# Side-chain replacements in a minibinder against a bS18 acetyltransferase

The target is [ribosomal protein bS18]-alanine N-acetyltransferase from unclassified Elusimicrobiota.

Target sequence: MKISRAFEEDIESLCRIEKEHEGYAFWGKAGFEAEFSKPFSVTLKAQEGNLTAGFINFWILRPKTEINTLVVSKSFLRRGIGKALLNKALEYAKKNECNQALLEVSCVNAAAVSLYLSMGFEKISVRPKYYNNTYDALVMAKRIEI

Starting binder sequence: MEEVQVFVRRFRLRDENGNIYYQYQFFFIDEDKKAYSGDYESDNPNLSEEEIEAIAKELLEEIEERYFR

The predicted pose of the binder on its target:
Amino acid sequence: MKISRAFEEDIESLCRIEKEHEGYAFWGKAGFEAEFSKPFSVTLKAQEGNLTAGFINFWILRPKTEINTLVVSKSFLRRGIGKALLNKALEYAKKNECNQALLEVSCVNAAAVSLYLSMGFEKISVRPKYYNNTYDALVMAKRIEI
Amino acid sequence: MEEVQVFVRRFRLRDENGNIYYQYQFFFIDEDKKAYSGDYESDNPNLSEEEIEAIAKELLEEIEERYFR
């Protein structure tokens, strides 16, 4: 497995992975193009051979990084790709003067919450009724040692 | 930091006691395209333009002191 920065030439493969996950926010080509135009936005891809297996997007907003999306292809689940992408994003943020990582996750997404807790994230606040005016978003943070 | 783009967004949050408060997050982007952030918390959901400008100025001074000399 190889993790490297994604660019505009990767958009088609990233969109393909997004389409595998019903019910999640879908950026699409236009969304990725807008994101790649932001100087503080970083997208990393994970590859198994020549196949893109997942990606993570995060913003570097010193002294914080905000993790916006983490997606793994259903064909590559249970290979530690999500954890590897997140660890690489945290390493990137550390090298870019970030001392804290933040993310938001639906309070009903127990699997994602459990994963983030296991990786040292902790709940720090709540955005009430964020998802469809129904479910709270948990704001979770992890300290990055510099 | 001679020319800086400034953006602001507001988050509605709930504390441990169930009280609603607002976090105003300010982004500052310098000429080298590096980005910095600072936060301001308030019970006021509708800070005026003048209040936002004053807070942004204070946060930018703190950022300049921390990252530039």

All structures and effects on binding described here come from computational prediction, not from laboratory measurement.

## 1. Mutant K33N

With K33N in the binder, predicted binding is essentially unchanged relative to the starting design, which serves as the first template. K33, in the binder's third strand, rests against target P39, and the shorter, neutral asparagine does the same. This contact appears to need neither the length nor the charge of lysine. The replacement is not kept.

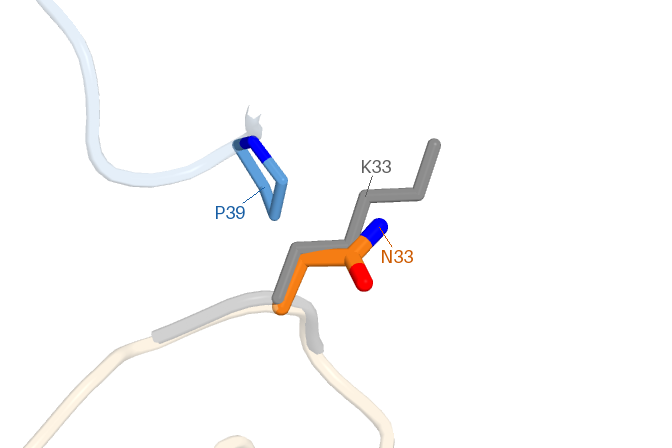
K33N beside target P39, with the old side chain in gray, the new one in orange and the target residue in blue. Each close-up shows one of several predicted models, with close polar atoms joined by dashes; the text counts only contacts that most of the models share.

## 2. Mutant L13M+A35K

The change L13M+A35K makes the binder's predicted hold on the target far looser. In the template, first-strand L13 lies against target R127, while third-strand A35 touches target F40 and forms a backbone hydrogen bond with target R62.

The mutant cannot be placed reliably on the target, so its new contacts are unknown. A long, charged lysine may fit poorly where a methyl group sat, but its effect cannot be separated from that of the methionine. The template stays.

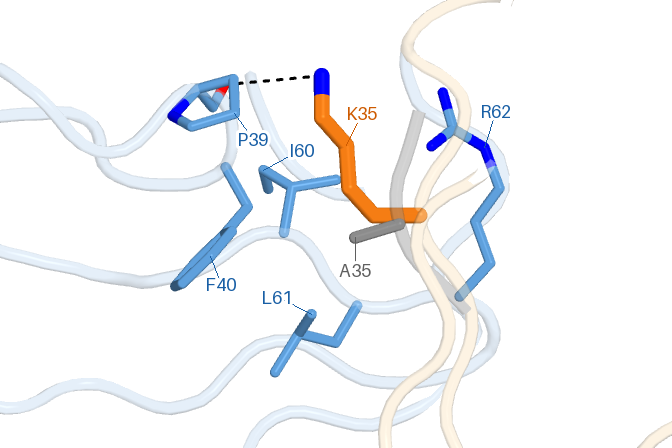
A35K with target residues P39, F40, I60, L61 and R62.

## 3. Mutant F11L+R14N

Here F11L+R14N, both in the first strand, sharply lowers predicted binding. Binder F11 leans on target R127, whereas leucine only grazes target R127 and E104. Binder R14 pairs its backbone with target V126, touches target P128 and forms a salt bridge with target D136. Asparagine loses the salt bridge, though it keeps the other contacts and adds a backbone hydrogen bond to target S125.

Elsewhere, binder Q25 loses its hydrogen bond to target E66, and binder F27 parts from target W59. The damage may therefore be spread across the interface, and neither replacement is kept.

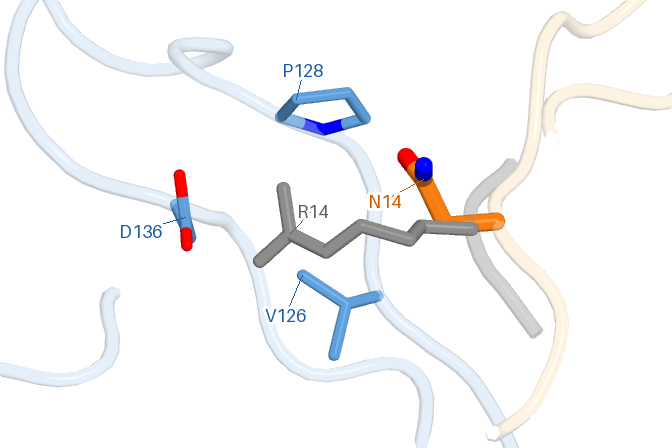
R14N with target residues V126, P128 and D136.

## 4. Mutant F27I

The binder bearing F27I is predicted to stick to the target better than the template. In the binder's second strand, F27 contacts target W59 and L61, while isoleucine retains only L61. The contacts alone do not explain the gain. One possibility is that a compact, β-branched side chain, well suited to a strand, fits this hydrophobic surface more easily than a ring. This mutant becomes the template.

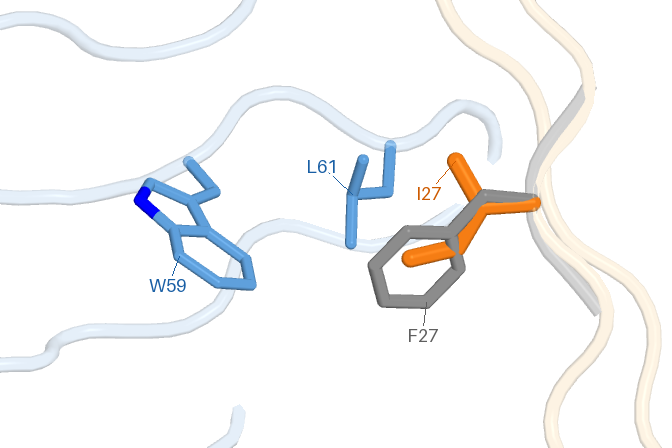
F27I with target residues W59 and L61.

## 5. Mutant R14V+I29L

In predicted binding, the R14V+I29L mutant falls far short of the template. Valine at binder position 14 preserves the backbone bond to target V126 and the contact with target P128, but has no charge to offer target D136. In the second strand, binder I29 meets target F40, whereas leucine meets target P39 instead. The lost salt bridge and the shifted hydrophobic contact could both contribute. The pair is discarded.

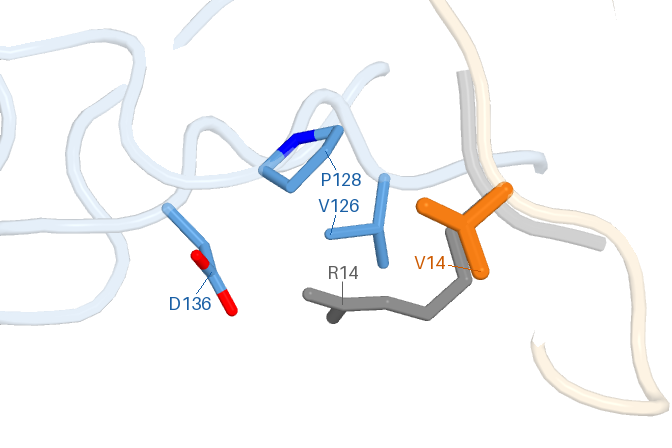
R14V with target residues V126, P128 and D136.

## 6. Mutant R9M+R14E

With R9M+R14E, computed binding is greatly weakened relative to the template. Binder R9, in the first strand, lies along target W59 and forms a salt bridge with target E66; methionine merely brushes W59. Glutamate at binder position 14 still touches target P128, but loses the backbone bond to target V126 and the bridge to target D136.

Removing the partners of these acidic residues probably costs more than a new contact between binder I29 and target P39 can repay. The template is retained.

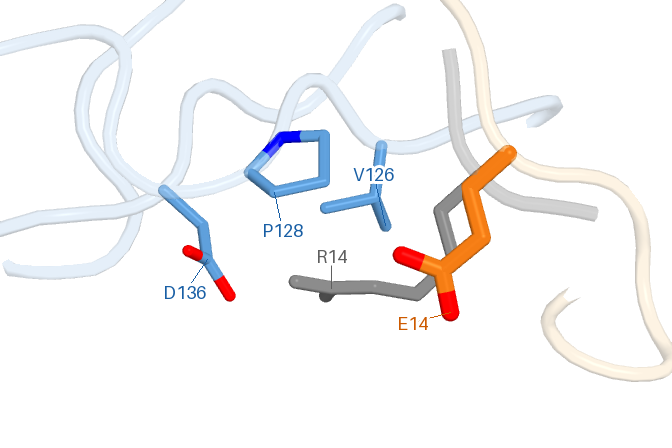
R14E with target residues V126, P128 and D136.

## 7. Mutant R14I

The single change R14I loosens the binder's predicted hold. Isoleucine maintains the backbone bond to target V126 and the contact with target P128, and binder I29 again picks up target P39. The salt bridge to target D136 disappears. With no accompanying replacement, this result suggests that arginine's charge pairing adds something beyond backbone bonding and nonpolar contact. The template keeps R14.

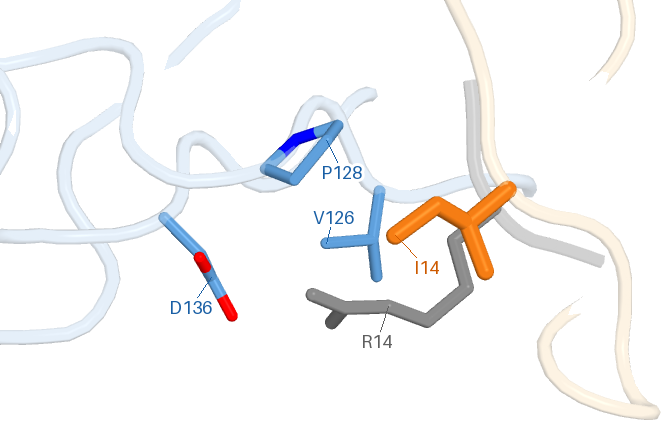
R14I with target residues V126, P128 and D136.

## 8. Mutant E16L+Y21F

Here E16L+Y21F raises predicted binding. E16, in a binder loop, has no stable partner on the target, but leucine settles against target K123 and I124. Their hydrocarbon portions plausibly suit a nonpolar side chain. In the second strand, binder Y21 skims target S125, and phenylalanine gives up that faint contact.

The new leucine contact is the likelier source of the gain, although neither replacement is tested alone. Both join F27I in the template.

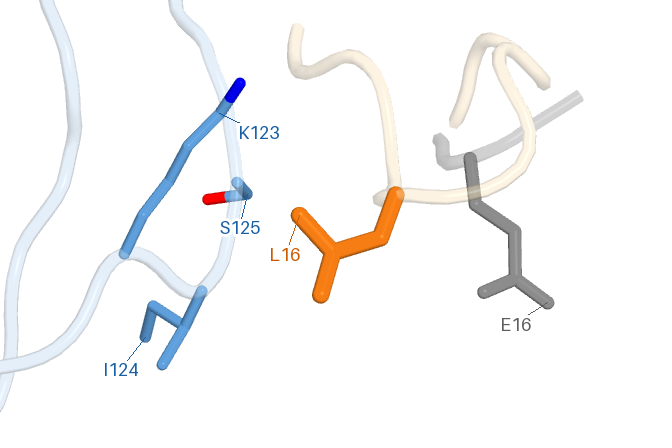
E16L with target residues K123, I124 and S125.

## 9. Mutant K34I+E41D

The binder bearing K34I+E41D is expected to stick about as well as the template. Both positions lie in its third strand. Isoleucine touches target R62 just as lysine does, and position 41 has no lasting target contact with either acid. Binder A35 loses a hydrogen bond to target R62, apparently at little cost, while their backbone-to-backbone pairing remains. Neither replacement is carried forward.

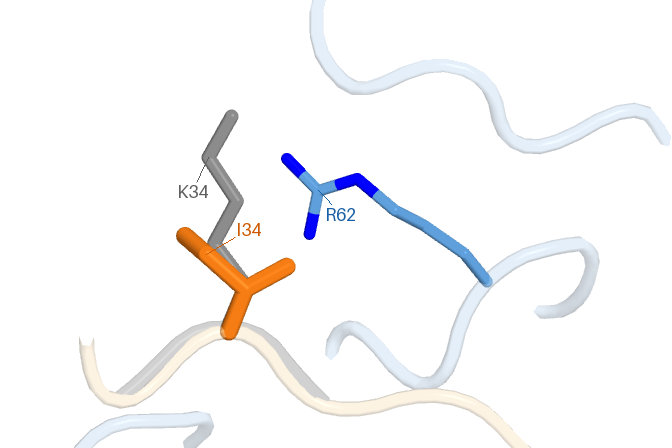
K34I with target residue R62.

## 10. Mutant R69N

The R69N mutant's modelled binding parallels that of the template. Position 69 is the binder's last residue and lies in a loop, where neither arginine nor asparagine engages the target consistently. The positive charge there seems to matter little to the interface, and the template is left as it is.

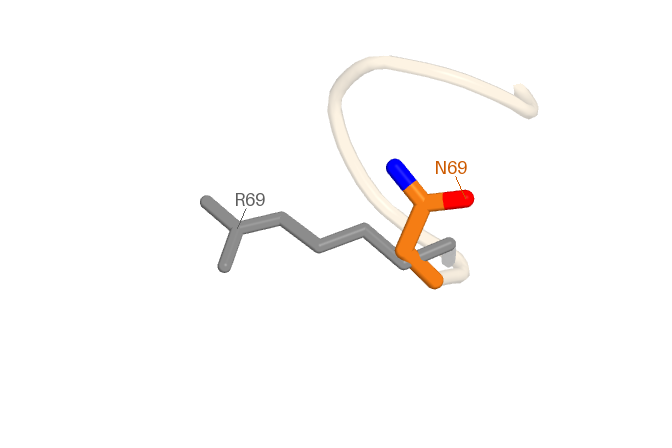
R69N on the binder, with no target residue near enough to be drawn.

## 11. Mutant R12K+E51Q

With R12K+E51Q, predicted binding is about the same as the template's. Binder R12, in the first strand, only grazes target V126, R127 and P128, and lysine preserves both the charge and those light contacts. Position 51, in the binder's helix, has no steady partner before or after. The interface appears undisturbed, and the pair is not adopted.

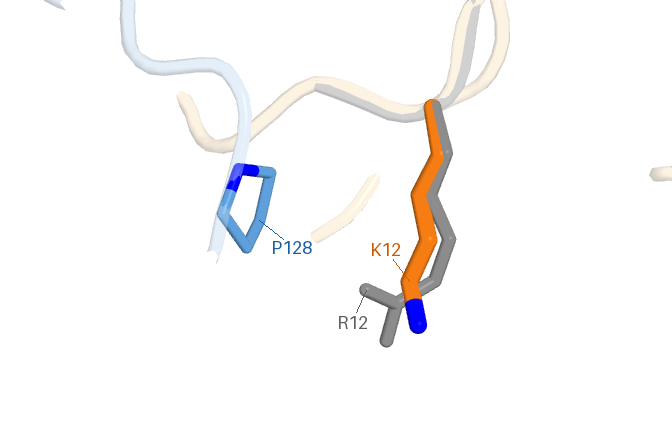
R12K with target residue P128.

## 12. Mutant L13N

The change L13N leaves the predicted hold neither noticeably tighter nor looser. Binder L13 rests against target R127, whereas asparagine forms hydrogen bonds with target S125 and R127. Nearby, binder F11 gains contact with target Y130, and binder Q23 gains a hydrogen bond to target R127.

Additional contacts need not add strength: polar groups must shed water to bond, and the new interactions may only offset the lost nonpolar contact. The template keeps L13.

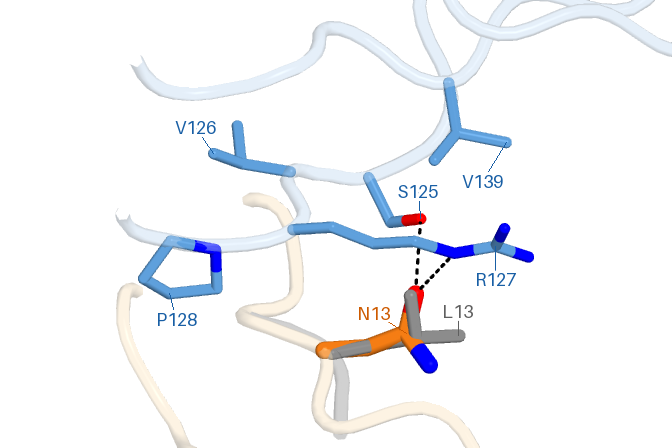
L13N with target residues S125, V126, R127, P128 and V139.

## 13. Mutant V8L+K34I

Here V8L+K34I keeps predicted binding roughly steady. Position 8, in the binder's first strand, makes no sustained target contact as valine or leucine. As in mutant 9, binder I34 preserves the contact with target R62, while binder A35 loses a hydrogen bond to it. Together these mutants suggest that position 34 does not need a charge. The template is unchanged.

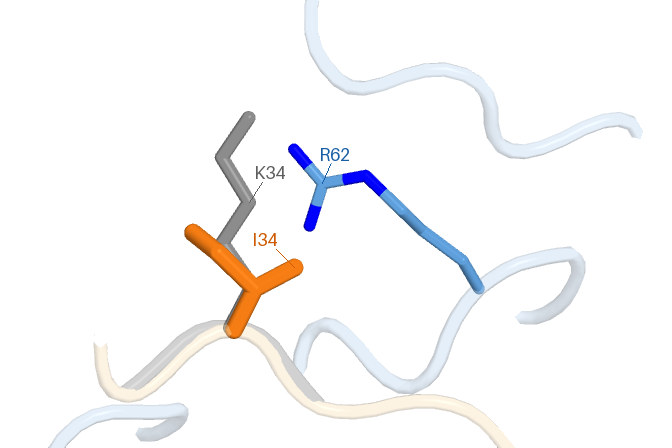
K34I beside target R62.

## 14. Mutant A35Y+R66L

The binder bearing A35Y+R66L is predicted to stick far worse than the template. Binder A35 nestles against target F40 and L61. Tyrosine keeps these contacts and the backbone pairing with target R62, and also reaches target P39, but another hydrogen bond to R62 is lost. Meanwhile, binder I29 leaves target F40 and binder K33 leaves target P39, as though the ring crowds out its neighbours.

In the binder's helix, R66L removes slight contacts with target P63 and N99, so it may share responsibility. Neither replacement is kept.

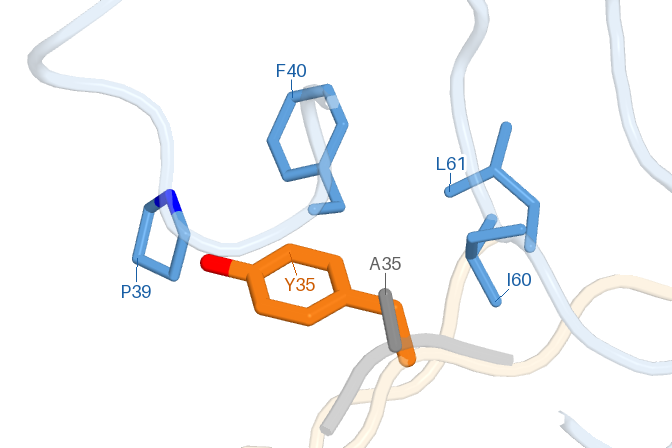
A35Y with target residues P39, F40, I60 and L61.

## 15. Mutant F11R+R14M

The F11R+R14M mutant roughly matches the template in predicted binding. Methionine at binder position 14 keeps the backbone bond to target V126 and the contact with target P128, but forfeits the bridge to target D136. Arginine at position 11 still lies against target R127, despite their like charges, and forms a salt bridge with target E104. Binder I29 also gains target P39.

The new bridge may compensate for the old one, or flexible methionine may stand in for arginine better than isoleucine does. The template stays.

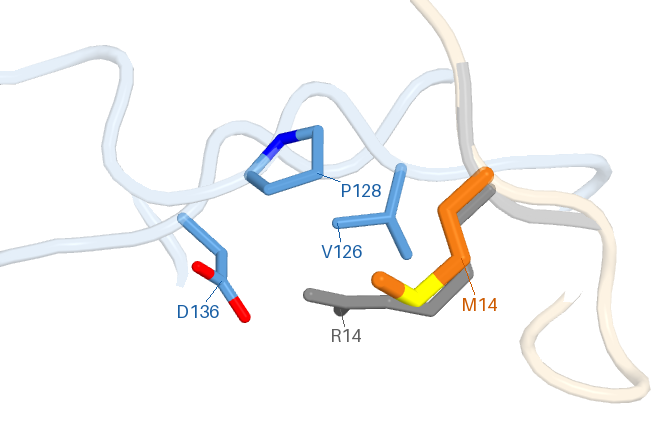
R14M with target residues V126, P128 and D136.

## 16. Mutant L16S+I27Y

With L16S+I27Y, predicted binding is much weaker than the template's. Small, polar serine loses the binder loop's contact with target K123 and I124. Tyrosine at position 27 keeps target L61 and adds target F40, while binder R66 settles against target P63. The result fits a preference for a nonpolar residue at 16 and a compact one at 27, but does not show which matters more. The pair is discarded.

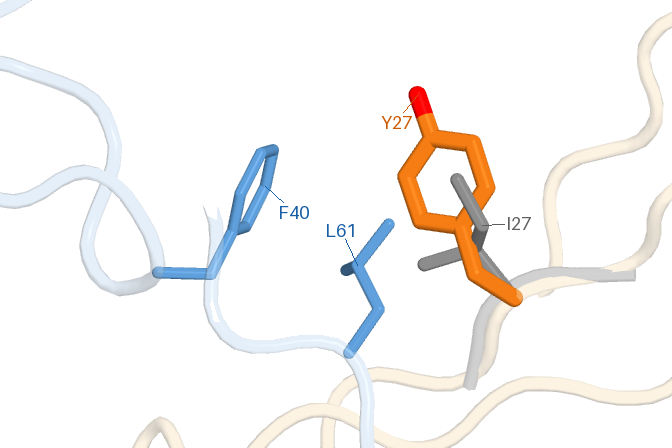
I27Y with target residues F40 and L61.

## 17. Mutant A35L+S37D

The change A35L+S37D, in the third strand, greatly loosens the modelled hold. Leucine retains target F40 and L61 and the backbone pairing with target R62. As with tyrosine, however, another hydrogen bond to R62 disappears and binder I29 loses F40.

Binder S37 hydrogen-bonds to the backbone of target L61. Aspartate gives up this bond and gains a salt bridge with target K64, but also sits near the like charge of target E66. Crowding at 35 and a poor polar fit at 37 are both plausible causes. The template is retained.

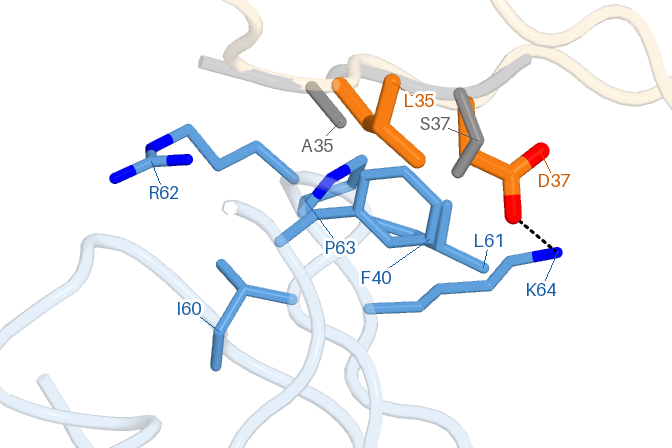
A35L+S37D with target residues F40, I60, L61, R62, P63 and K64.

## 18. Mutant R12E+Y67Q

Here R12E+Y67Q lowers predicted binding. Glutamate at binder position 12 still skims target R127 and P128, though no longer V126. In the binder's helix, Y67 lies against target R62 and E97, and glutamine holds neither contact. Losing the broad aromatic surface seems the likelier cause, although the charge reversal may contribute. Neither replacement is kept.

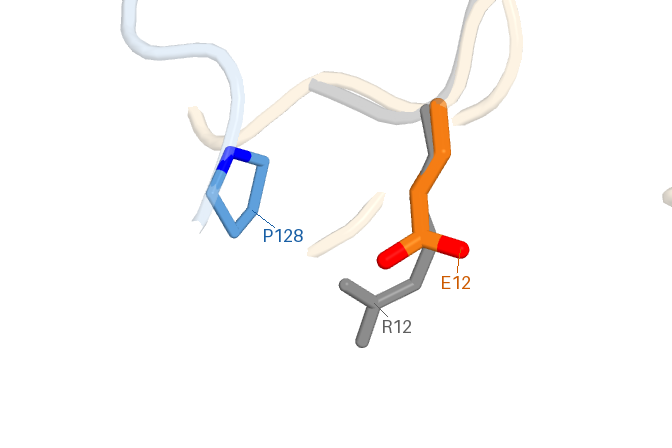
R12E with target residue P128.

## What the target asks of a binder

The best design overall carries E16L+Y21F+F27I. It is predicted to bind better than the starting design, and its interface is modelled with confidence.

Final binder sequence: MEEVQVFVRRFRLRDLNGNIFYQYQFIFIDEDKKAYSGDYESDNPNLSEEEIEAIAKELLEEIEERYFR

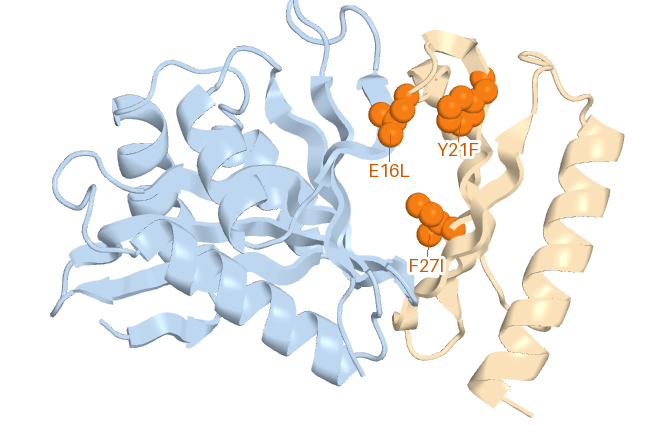
The final complex, with the target in pale blue, the binder in pale orange and side chains that differ from the start as orange spheres.

The predictions favor a binder that pairs its backbone with target strands, through position 14 at target V126 and positions 35 and 37 at target R62. Complementary polar groups surround these pairings: binder R14 meets target D136, binder R9 and Q25 meet target E66, and binder D39 meets target K64.

They also favor aliphatic side chains of moderate size, with binder L16 against target K123 and I124, binder I27 against target L61, and binder I29 against target F40. A small alanine at 35, a hydrogen-bonding serine at 37 and an aromatic ring at 67 appear worth keeping. Apart from I27 and R14, these preferences rest on paired replacements or on contacts alone. Binder positions 13, 33 and 34 accept both of the chemistries represented by L13N, K33N and K34I.

The predictions argue against enlarging binder residue 35, placing an aromatic ring at 27, or giving up the salt bridge at 14 with nothing to compensate. They favor side chains that fit their own patch of the target while leaving neighbouring contacts intact.